Side-chain changes in a minibinder against Shewanella HypA

The starting design is a 69-residue minibinder that lays its third strand alongside a strand of its target, the hydrogenase maturation factor HypA from Shewanella. Every structure and outcome described here is a computed prediction, and none has been measured.

Target sequence: MHEFSIVQALLDSCEQHARSVGATGISRVSIRIGALSGVEPALLATAFDTFKLDGRCANASLDMEIEPLRLDCNECGYQGEADGHRVLCPKCQSPFTRVIGGEDMLLLQLELTGTDRTEAY

Starting binder sequence: QIIFFPFPDLPALDANGRRDRGVVAFLFRPPNGPIVLVILEYDRRESPRALLEAMRELRERARRYLAAQ

A model of the two together, with the target as the first chain:
């Protein structure tokens, strides 16, 4: 199951980040999902809720935002959002485009509990 | 208050199996919210100036988060 592997990678990353700063809990996980990442948000959320329970994310909410597909057209110079998931230029319909956004899933931020490291300076 | 704290050795999240990415991050404490770790992944093969640009973007993301609280 593709979403299972992705959720394990996400949860492992969350654990490593929290451990590195001495936090014992995570209350919110924020991610950005590219339109062409191959990640289905509803399935990812279900898997997250299932597998979060034995770690620092046990009580965490998952916040997701979608990054739309963005193109750079080699024919007319258009730079912007695509029409849905089509890699054709929405201005001139050229197939000679380059994807400049919307292909990845990214961890954006974690809201933490059980740390006071920001008191340092 | 914002404390800069780079994490060059932390693994990057890569849903597509790419592992050649670095991470910079920092902690801050908003006045009315939880402590937040803001994370930015970057391509390790980019120039050293790409890291400086990532750090600037990271500060701007933290500023936007505070404004939204």
């Amino acid at each position: 199951m593709h979403e299972f592997s992705i959720v394990q990678a996400l949860l492992d990353s969350c654990e490593q980040h929290a451990r590195s700063v001495g936090a014992t809990g995570i209350s919110r996980v924020s991610i950005r999902i590219g339109a062409l990442s191959g990640v289905e948000p509803a399935l990812l959320a279900t898997a997250f809720d299932t597998f979060k329970l034995d770690g620092r994310c046990a009580n965490a909410s998952l916040d997701m935002e979608i990054e739309p597909l963005r193109l750079d057209c080699n024919e007319c110079g258009y730079q912007g959002e695509a029409d849905g998931h089509r890699v054709l230029c929405p201005k001139c319909q050229s197939p000679f485009t380059r994807v400049i956004g919307g292909e990845d899933m990214l961890l954006l931020q974690l809201e933490l509990t059980g740390t006071d490291r920001t008191e340092a300076y | 208050q914002i404390i800069f704290f780079p994490f060059p050795d932390l693994p990057a999240l890569d849903a597509n199996g790419r592992r050649d990415r670095g991470v910079v991050a920092f902690l801050f404490r908003p006045p009315n919210g939880p402590i937040v770790l803001v994370i930015l992944e970057y391509d390790r093969r980019e120039s050293p100036r790409a890291l400086l640009e990532a750090m600037r973007e990271l500060r701007e993301r933290a500023r936007r988060y505070l404004a939204a609280q």

Binder Ile35, Leu37 and Ile39 form backbone hydrogen bonds with target Leu112, Leu110 and Leu108, respectively. Leu37 and Ile39 also rest against target Leu110 and against His17 in a target helix. From the binder's helix, Arg61 and Tyr65 reach target Leu108 and Glu111. Binder loops and the first two strands add contacts around target Val21, Met105 and Arg117.

Each trial mutates the template, meaning the best design so far, and is compared with it. All mutations are in the binder.

Trial 1. Problem: Should Leu37→Thr be considered a gain-of-binding variant? Solution: No, it is predicted to lose binding. Leu37 lies in the middle of the paired strand, against target His17 and Leu110, and with threonine the binder cannot be placed reliably. Threonine generally suits strands, so the likelier fault is that a short, partly polar side chain cannot replace leucine's hydrophobic contact. Leu37 stays.

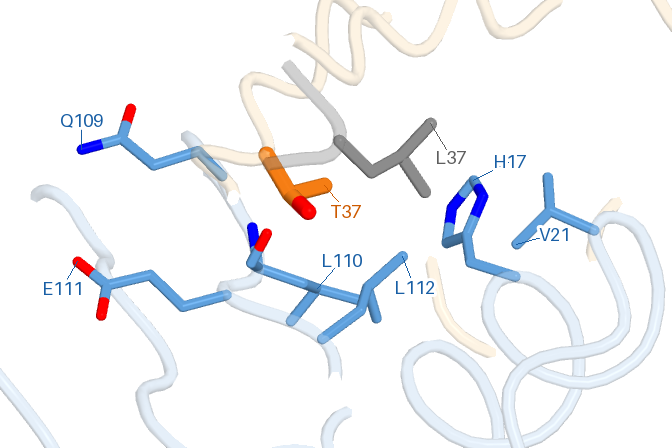
Leu37→Thr overlaid on the template's pose, with the old side chain gray, the new one orange and target residues, including His17, Val21 and Leu110, blue. Dashes in these pictures mark polar contacts in a single prediction; the text counts only contacts that most of the models share.

Trial 2. Problem: What is your best estimate of whether Leu37→Arg strengthens, weakens or preserves binding? Solution: Weakens, by this estimate. Again no dependable binding arrangement emerges. Arginine has the length that threonine lacks, but it would bring a charge to the spot beside target Leu110. Together, the two substitutions suggest a need for a nonpolar side chain of about leucine's size, and the template keeps it.

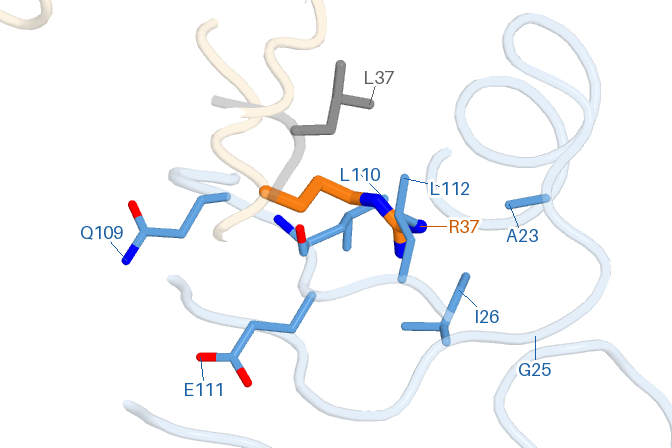
Leu37→Arg overlaid on the template's pose, near target Ile26, Leu110 and Leu112.

Trial 3. Problem: Is the Phe5→Ser variant worse at binding than the template? Solution: No, they are predicted to be comparable. Phe5, in the first strand, lies against target Arg117, which serine only grazes. An aromatic ring can pair favorably with arginine, but this pairing appears to contribute little. With no gain, the mutation is set aside.

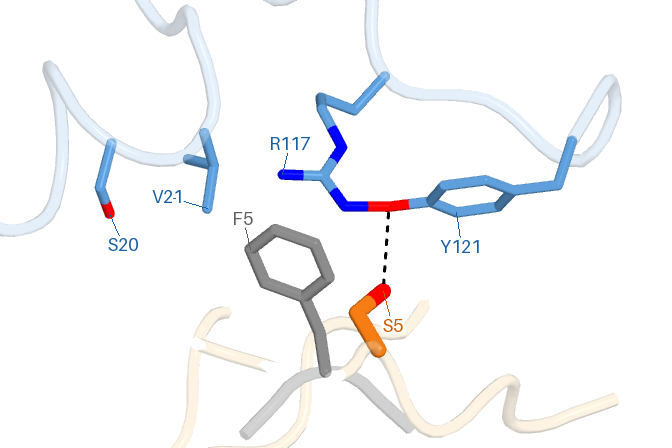
Phe5→Ser with target Ser20, Val21 and Arg117.

Trial 4. Problem: Does Leu27→Thr leave binding unchanged? Solution: Yes, predicted binding is essentially unchanged. In the second strand, Leu27 touches target Val21 and Arg117, while threonine keeps only Val21. Among other shifts, binder Leu37 gains target Leu112 and binder Arg61 comes near the like-charged target Arg32. Position 27 seems to tolerate a smaller, more polar residue, but the template is not replaced.

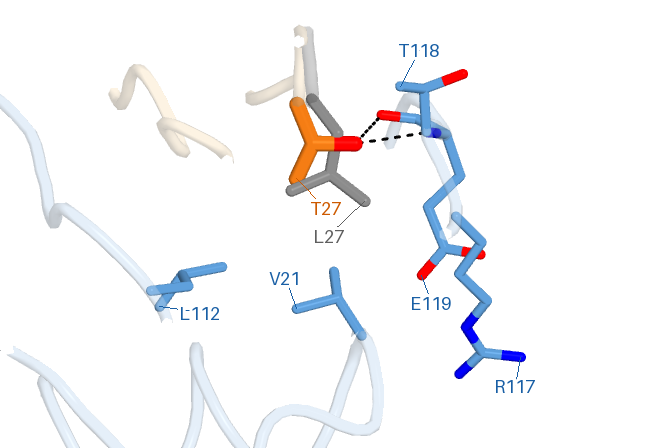
Leu27→Thr with target Val21, Leu112 and Arg117.

Trial 5. Problem: Up, down or flat: binding after Ile35→Trp? Solution: Up, as modelled. In the loop leading into the third strand, isoleucine makes a backbone hydrogen bond with target Leu112 and touches Thr115. Tryptophan keeps both interactions, spreads onto target Leu112 and Arg117, and adds a hydrogen bond to Thr115. This broader engagement plausibly outweighs the contacts that binder Leu13 and Val36 lose with target Leu106 and Gln109. Trp35 enters the template.

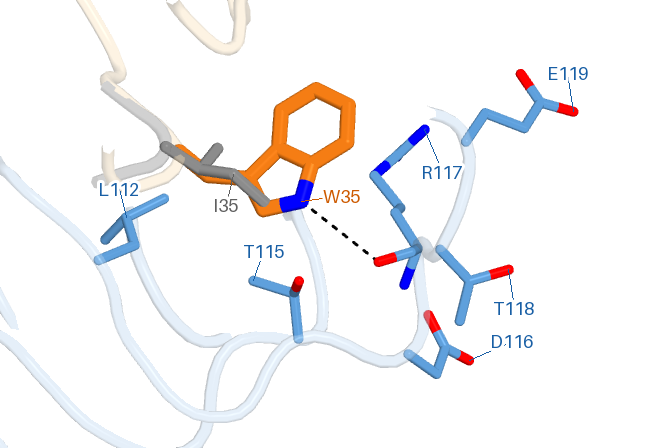
Ile35→Trp with target Leu112, Thr115 and Arg117.

Trial 6. Problem: Should Asp14→Trp be considered a gain-of-binding variant? Solution: No, its predicted effect is neutral. The loop residue Asp14 brushes target Asp104, whereas tryptophan settles against target Leu107. Trading a nearby like charge for a hydrophobic contact sounds favorable, and the contacts do not explain why it brings nothing. The template stands.

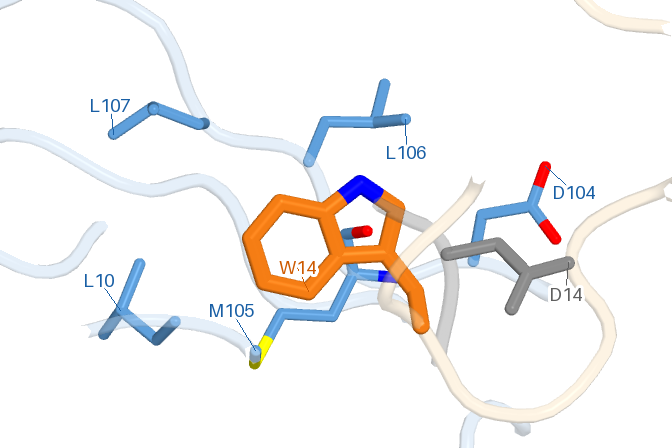
Asp14→Trp with target Asp104, Met105 and Leu107.

Trial 7. Problem: Would you estimate that Phe5→Arg/Arg19→Lys strengthens, weakens or preserves binding? Solution: Preserves it, by this estimate. In the current template Phe5 rests on target Ser20 and Val21, and arginine only skims them. Loop position 19 has no lasting target contact with either residue, and binder Trp35 picks up target Ala120. The ring at position 5 again looks dispensable. Neither mutation is kept.

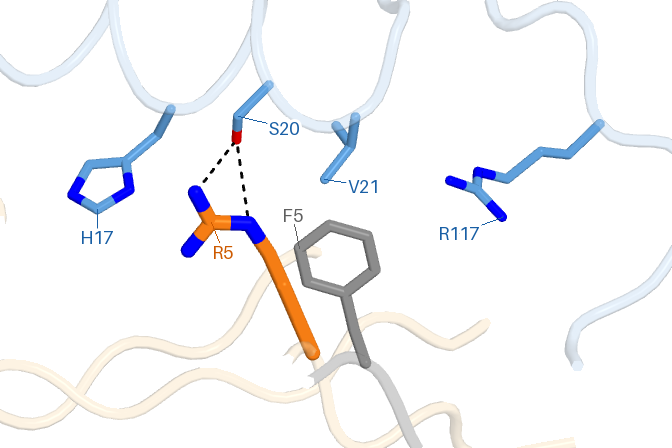
Phe5→Arg with target His17, Ser20 and Val21.

Trial 8. Problem: Is the Asp14→Tyr/Trp35→Asp variant worse at binding than the template? Solution: No, their computed binding is comparable. Tyr14 lightly meets target Met105 and Leu106. Asp35 retains tryptophan's interactions with target Leu112, Thr115 and Arg117 and adds a salt bridge to Arg117, while binder Tyr65 loses its hydrogen bond to target Glu111. Charge pairing may stand in for aromatic bulk here, although the double change leaves that uncertain. The template keeps Asp14 and Trp35.

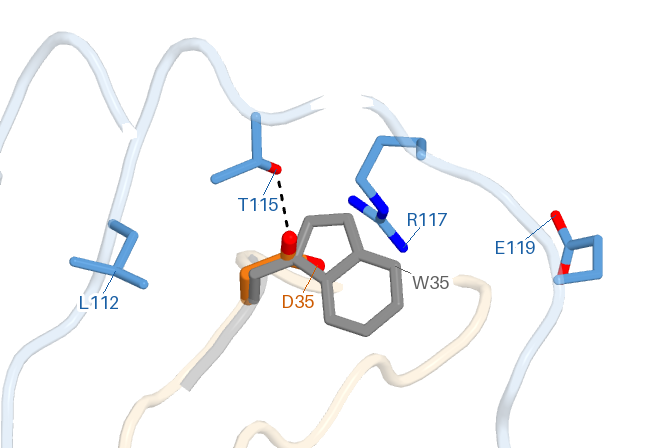
Trp35→Asp with target Leu112, Thr115 and Arg117.

Trial 9. Problem: Does Glu41→Leu leave binding unchanged? Solution: No, predicted binding goes down. Glu41, in the third strand, makes marginal contact with target Leu106, and leucine sits against it more fully. The contacts therefore do not account for the loss. Glutamate may help through its charge or by suiting a partly exposed site, and it is retained.

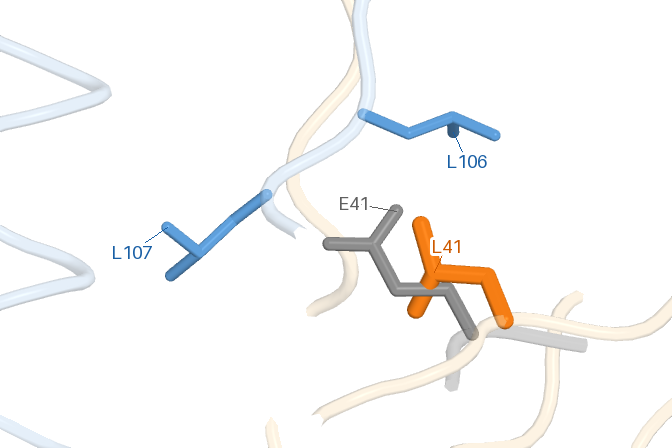
Glu41→Leu with target Leu106 and Leu107.

Trial 10. Problem: Is binding up, down or flat after Pro8→Ser? Solution: Flat, by prediction. Neither residue at this loop position holds a persistent target contact, though binder Val36 regains target Gln109. Proline's backbone stiffness seems unnecessary here, but serine offers no advantage and is not adopted.

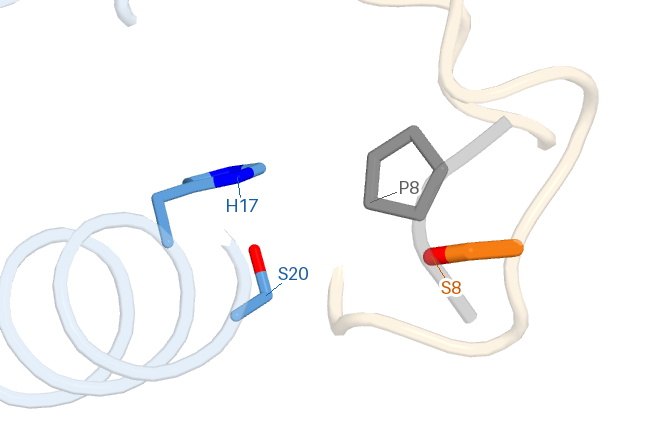
Pro8→Ser with target His17 and Ser20.

Trial 11. Problem: Does Ala15→His/Arg19→His count as a gain-of-binding variant? Solution: No, it is computed to be neutral. Ala15 just reaches target Met105, while His15 forms a hydrogen bond to the backbone of target Ser37. Position 19, in the same loop, remains without a stable partner. A hydrogen bond from a loop may do little more than replace one to water. Both mutations are dropped.

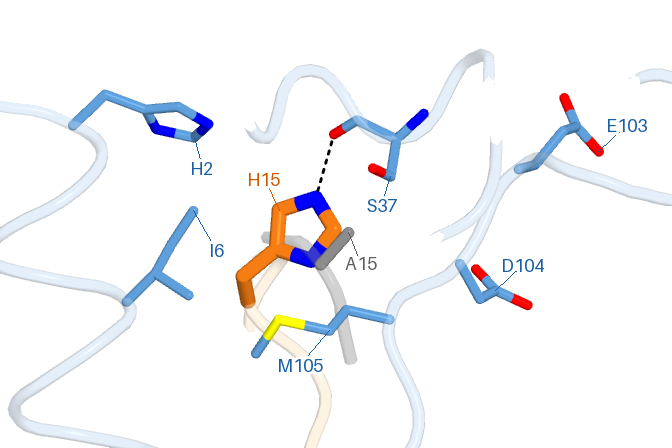
Ala15→His with target Ser37, Asp104 and Met105.

Trial 12. Problem: By your best estimate, does Leu13→Ile/Val38→Asn strengthen, weaken or preserve binding? Solution: It is expected to preserve it. Leu13 reaches from its loop to target Ala9, Leu10 and Met105, and isoleucine gives up those contacts. In the third strand, Asn38 keeps valine's contact with target Gln109 and adds a hydrogen bond to it. A hydrophobic loss and a polar gain may cancel, or both may be small. The template is unchanged.

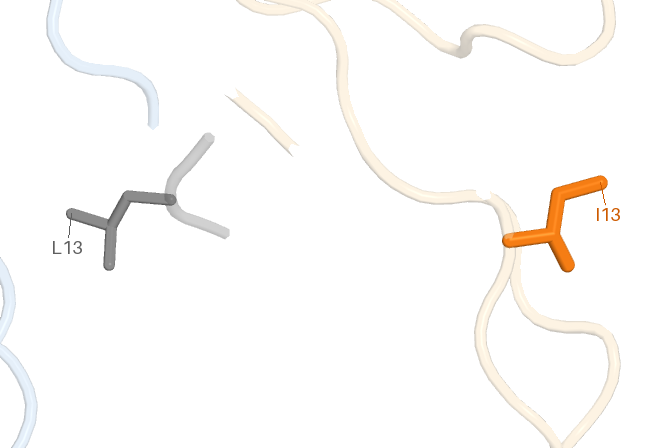
Leu13→Ile with the template overlaid on the variant's pose and no target residue near enough to draw.

Trial 13. Problem: Does the Ala15→Gln variant bind worse than the template? Solution: No, the two are comparable as modelled. Alanine grazes target Met105, and the longer glutamine also skims target Ser37, Val39 and Asp104 without settling on any of them. Such glancing contacts apparently add little, so Ala15 remains.

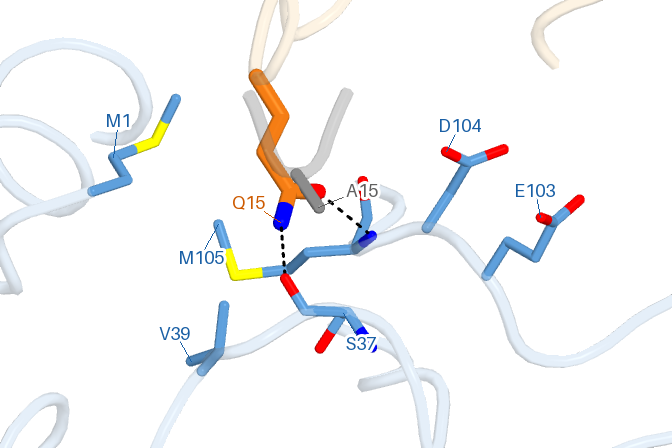
Ala15→Gln with target Ser37, Val39, Asp104 and Met105.

Trial 14. Problem: Does Leu10→Thr/Asp14→Trp leave binding unchanged? Solution: Yes, the prediction hardly moves. Binder Leu10, in a loop, leans on target Gln16 and His17, whereas threonine keeps only a faint touch on Gln16. Trp14 nestles into a hydrophobic patch that includes target Ile6, Ala9, Ile31, Met105 and Leu107. The changes could offset each other, but Trp14 alone was also neutral, so its large footprint is no proof of benefit. Neither is carried forward.

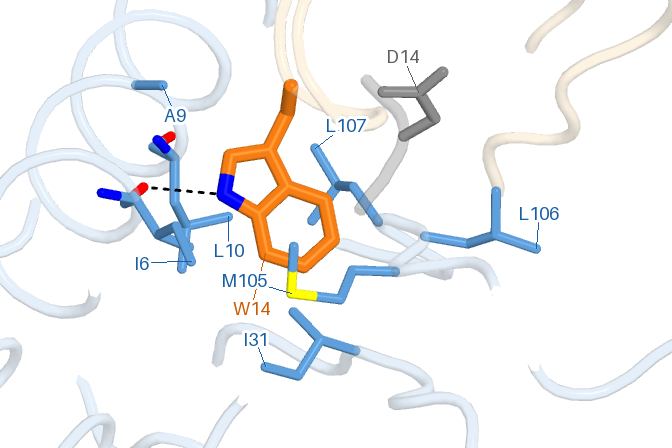
Asp14→Trp with the template overlaid on the variant's pose, near target Ile6, Ile31, Met105 and Leu107.

Trial 15. Problem: Up, down or flat: binding after Phe5→Val? Solution: Flat, as computed. Valine loses the ring's contacts with target Ser20 and Val21 and finds no steady replacement. Serine, arginine and valine have now all been tolerated here, which suggests a peripheral position. Phe5 stays.

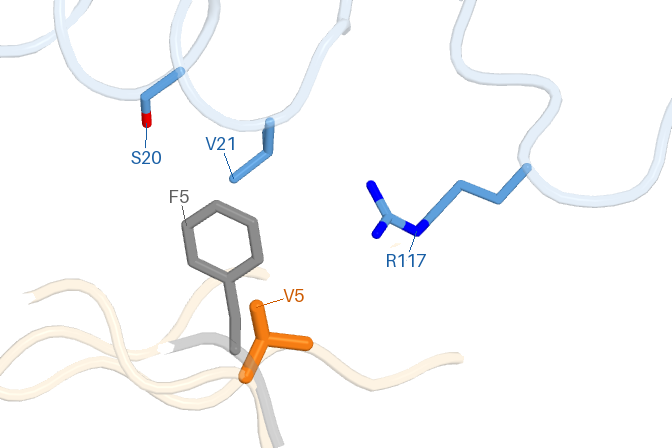
Phe5→Val with target Ser20, Val21 and Arg117.

Trial 16. Problem: Should Ile39→Tyr be considered a gain-of-binding variant? Solution: No, it is expected to lose binding. Ile39 fits among target His17, Leu107 and Leu110 while its backbone pairs with target Leu108. The tyrosine variant has no trustworthy docked structure, so its contacts cannot be read. A long ring with a hydroxyl probably crowds a site suited to a compact, strand-favoring side chain. Ile39 is kept.

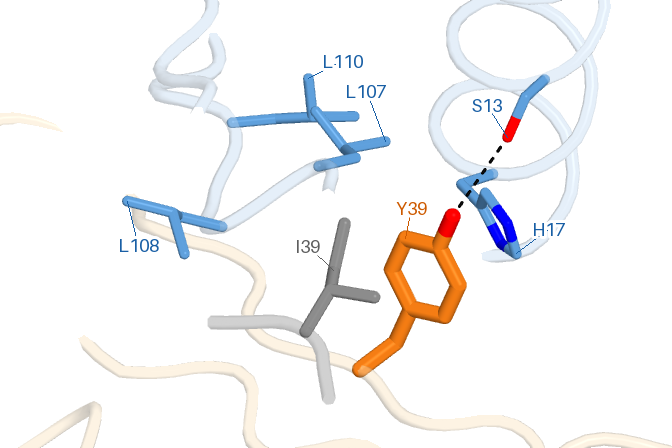
Ile39→Tyr with target His17, Leu107 and Leu110.

Trial 17. Problem: What is your best estimate of whether Pro6→Leu/Asp14→Glu strengthens, weakens or preserves binding? Solution: Strengthens, by this estimate. Leu6 brushes target Val21, where proline had no regular contact, and Glu14 loses aspartate's light touch on target Asp104. Binder Leu37 gains contact with target Leu110, while binder Phe5 leaves Val21. Removing proline may regularize the first strand, or separating like charges may help, but neither mutation is tested alone. Both join the template.

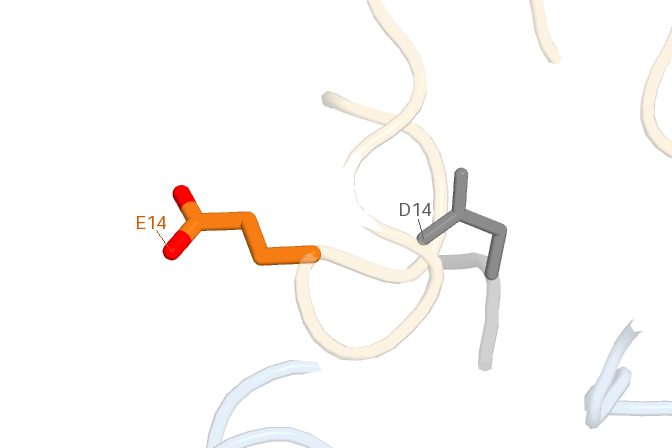
Asp14→Glu with the template overlaid on the variant's pose and no target residue close enough to show.

Trial 18. Problem: Is the Val38→Gln variant worse at binding than the template? Solution: No, it is predicted to be far better. Val38 now only skims target Leu108 and Gln109, whereas glutamine lies along Gln109 and forms a hydrogen bond with it. Binder Val36 also regains Gln109, although binder Arg61 no longer rests against Leu108. Amides can pair well across neighboring strands, yet Asn38 bonded to the same partner in trial 12 without a net gain. Glutamine's extra length may give a better fit, or the earlier template and the accompanying Leu13→Ile may have masked a benefit. Gln38 is carried forward.

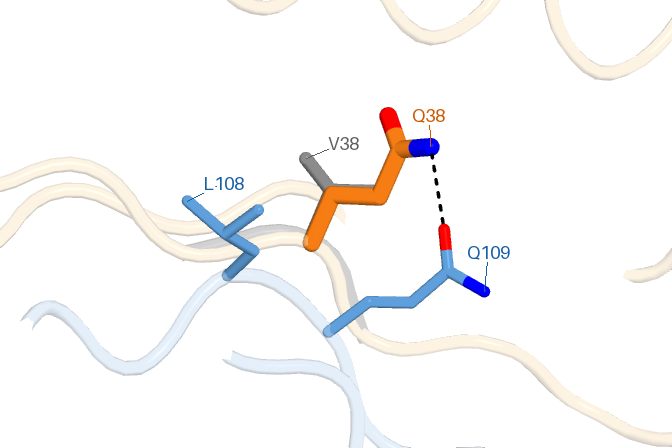
Val38→Gln with target Leu108 and Gln109.

Trial 19. Problem: Does Ile3→Arg leave binding unchanged? Solution: No, modelled binding goes up. Ile3, near the binder's amino terminus, has no consistent target contact in this template, and arginine just reaches target Glu119. Among other shifts, binder Phe7 moves from target Ser20 to Val21, binder Leu27 leaves Val21, and binder Glu41 settles on target Leu106. Attraction between opposite charges may contribute, though so light a contact is a weak explanation. Arg3 is kept.

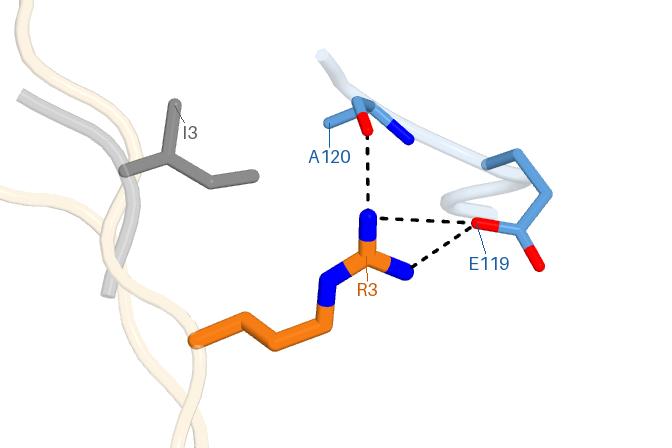
Ile3→Arg with the template overlaid on the variant's pose, near target Glu119 and Ala120.

The best design overall carries Ile3→Arg/Pro6→Leu/Asp14→Glu/Ile35→Trp/Val38→Gln. It is predicted to bind far better than the starting design, and its interface is modelled with confidence.

Final binder sequence: QIRFFLFPDLPALEANGRRDRGVVAFLFRPPNGPWVLQILEYDRRESPRALLEAMRELRERARRYLAAQ

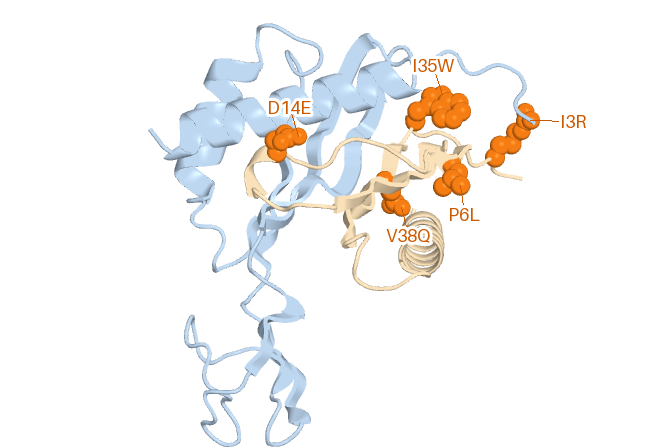
The final complex, with the target pale blue, the binder pale orange and the side chains that differ from the start as orange spheres.

The predictions favor a binder whose positions 35, 37 and 39 pair through the backbone with target Leu112, Leu110 and Leu108. Medium-sized aliphatic side chains, Leu37 and Ile39, suit the surface formed by target His17 and Leu110. Between them, position 38 does best with glutamine bonded to target Gln109, the largest single gain. Position 35 favors a residue that engages both target Thr115 and Arg117, as tryptophan does and as aspartate does in a double mutant.

Around this core, the predictions favor arginine at binder position 3, glutamate at 41, and Leu6 with Glu14 as a pair. In the final model, binder Asn16 and Arg18 also meet the acidic stretch at target Glu103 and Asp104, though no trial tests them. Binder positions 5, 8, 15, 19 and 27 tolerate the changes tried without rewarding them. The changes to avoid are a small polar or positively charged residue at 37, a bulky tyrosine at 39 and leucine at 41. Extra loop contacts around target Met105 should not be assumed to improve predicted binding.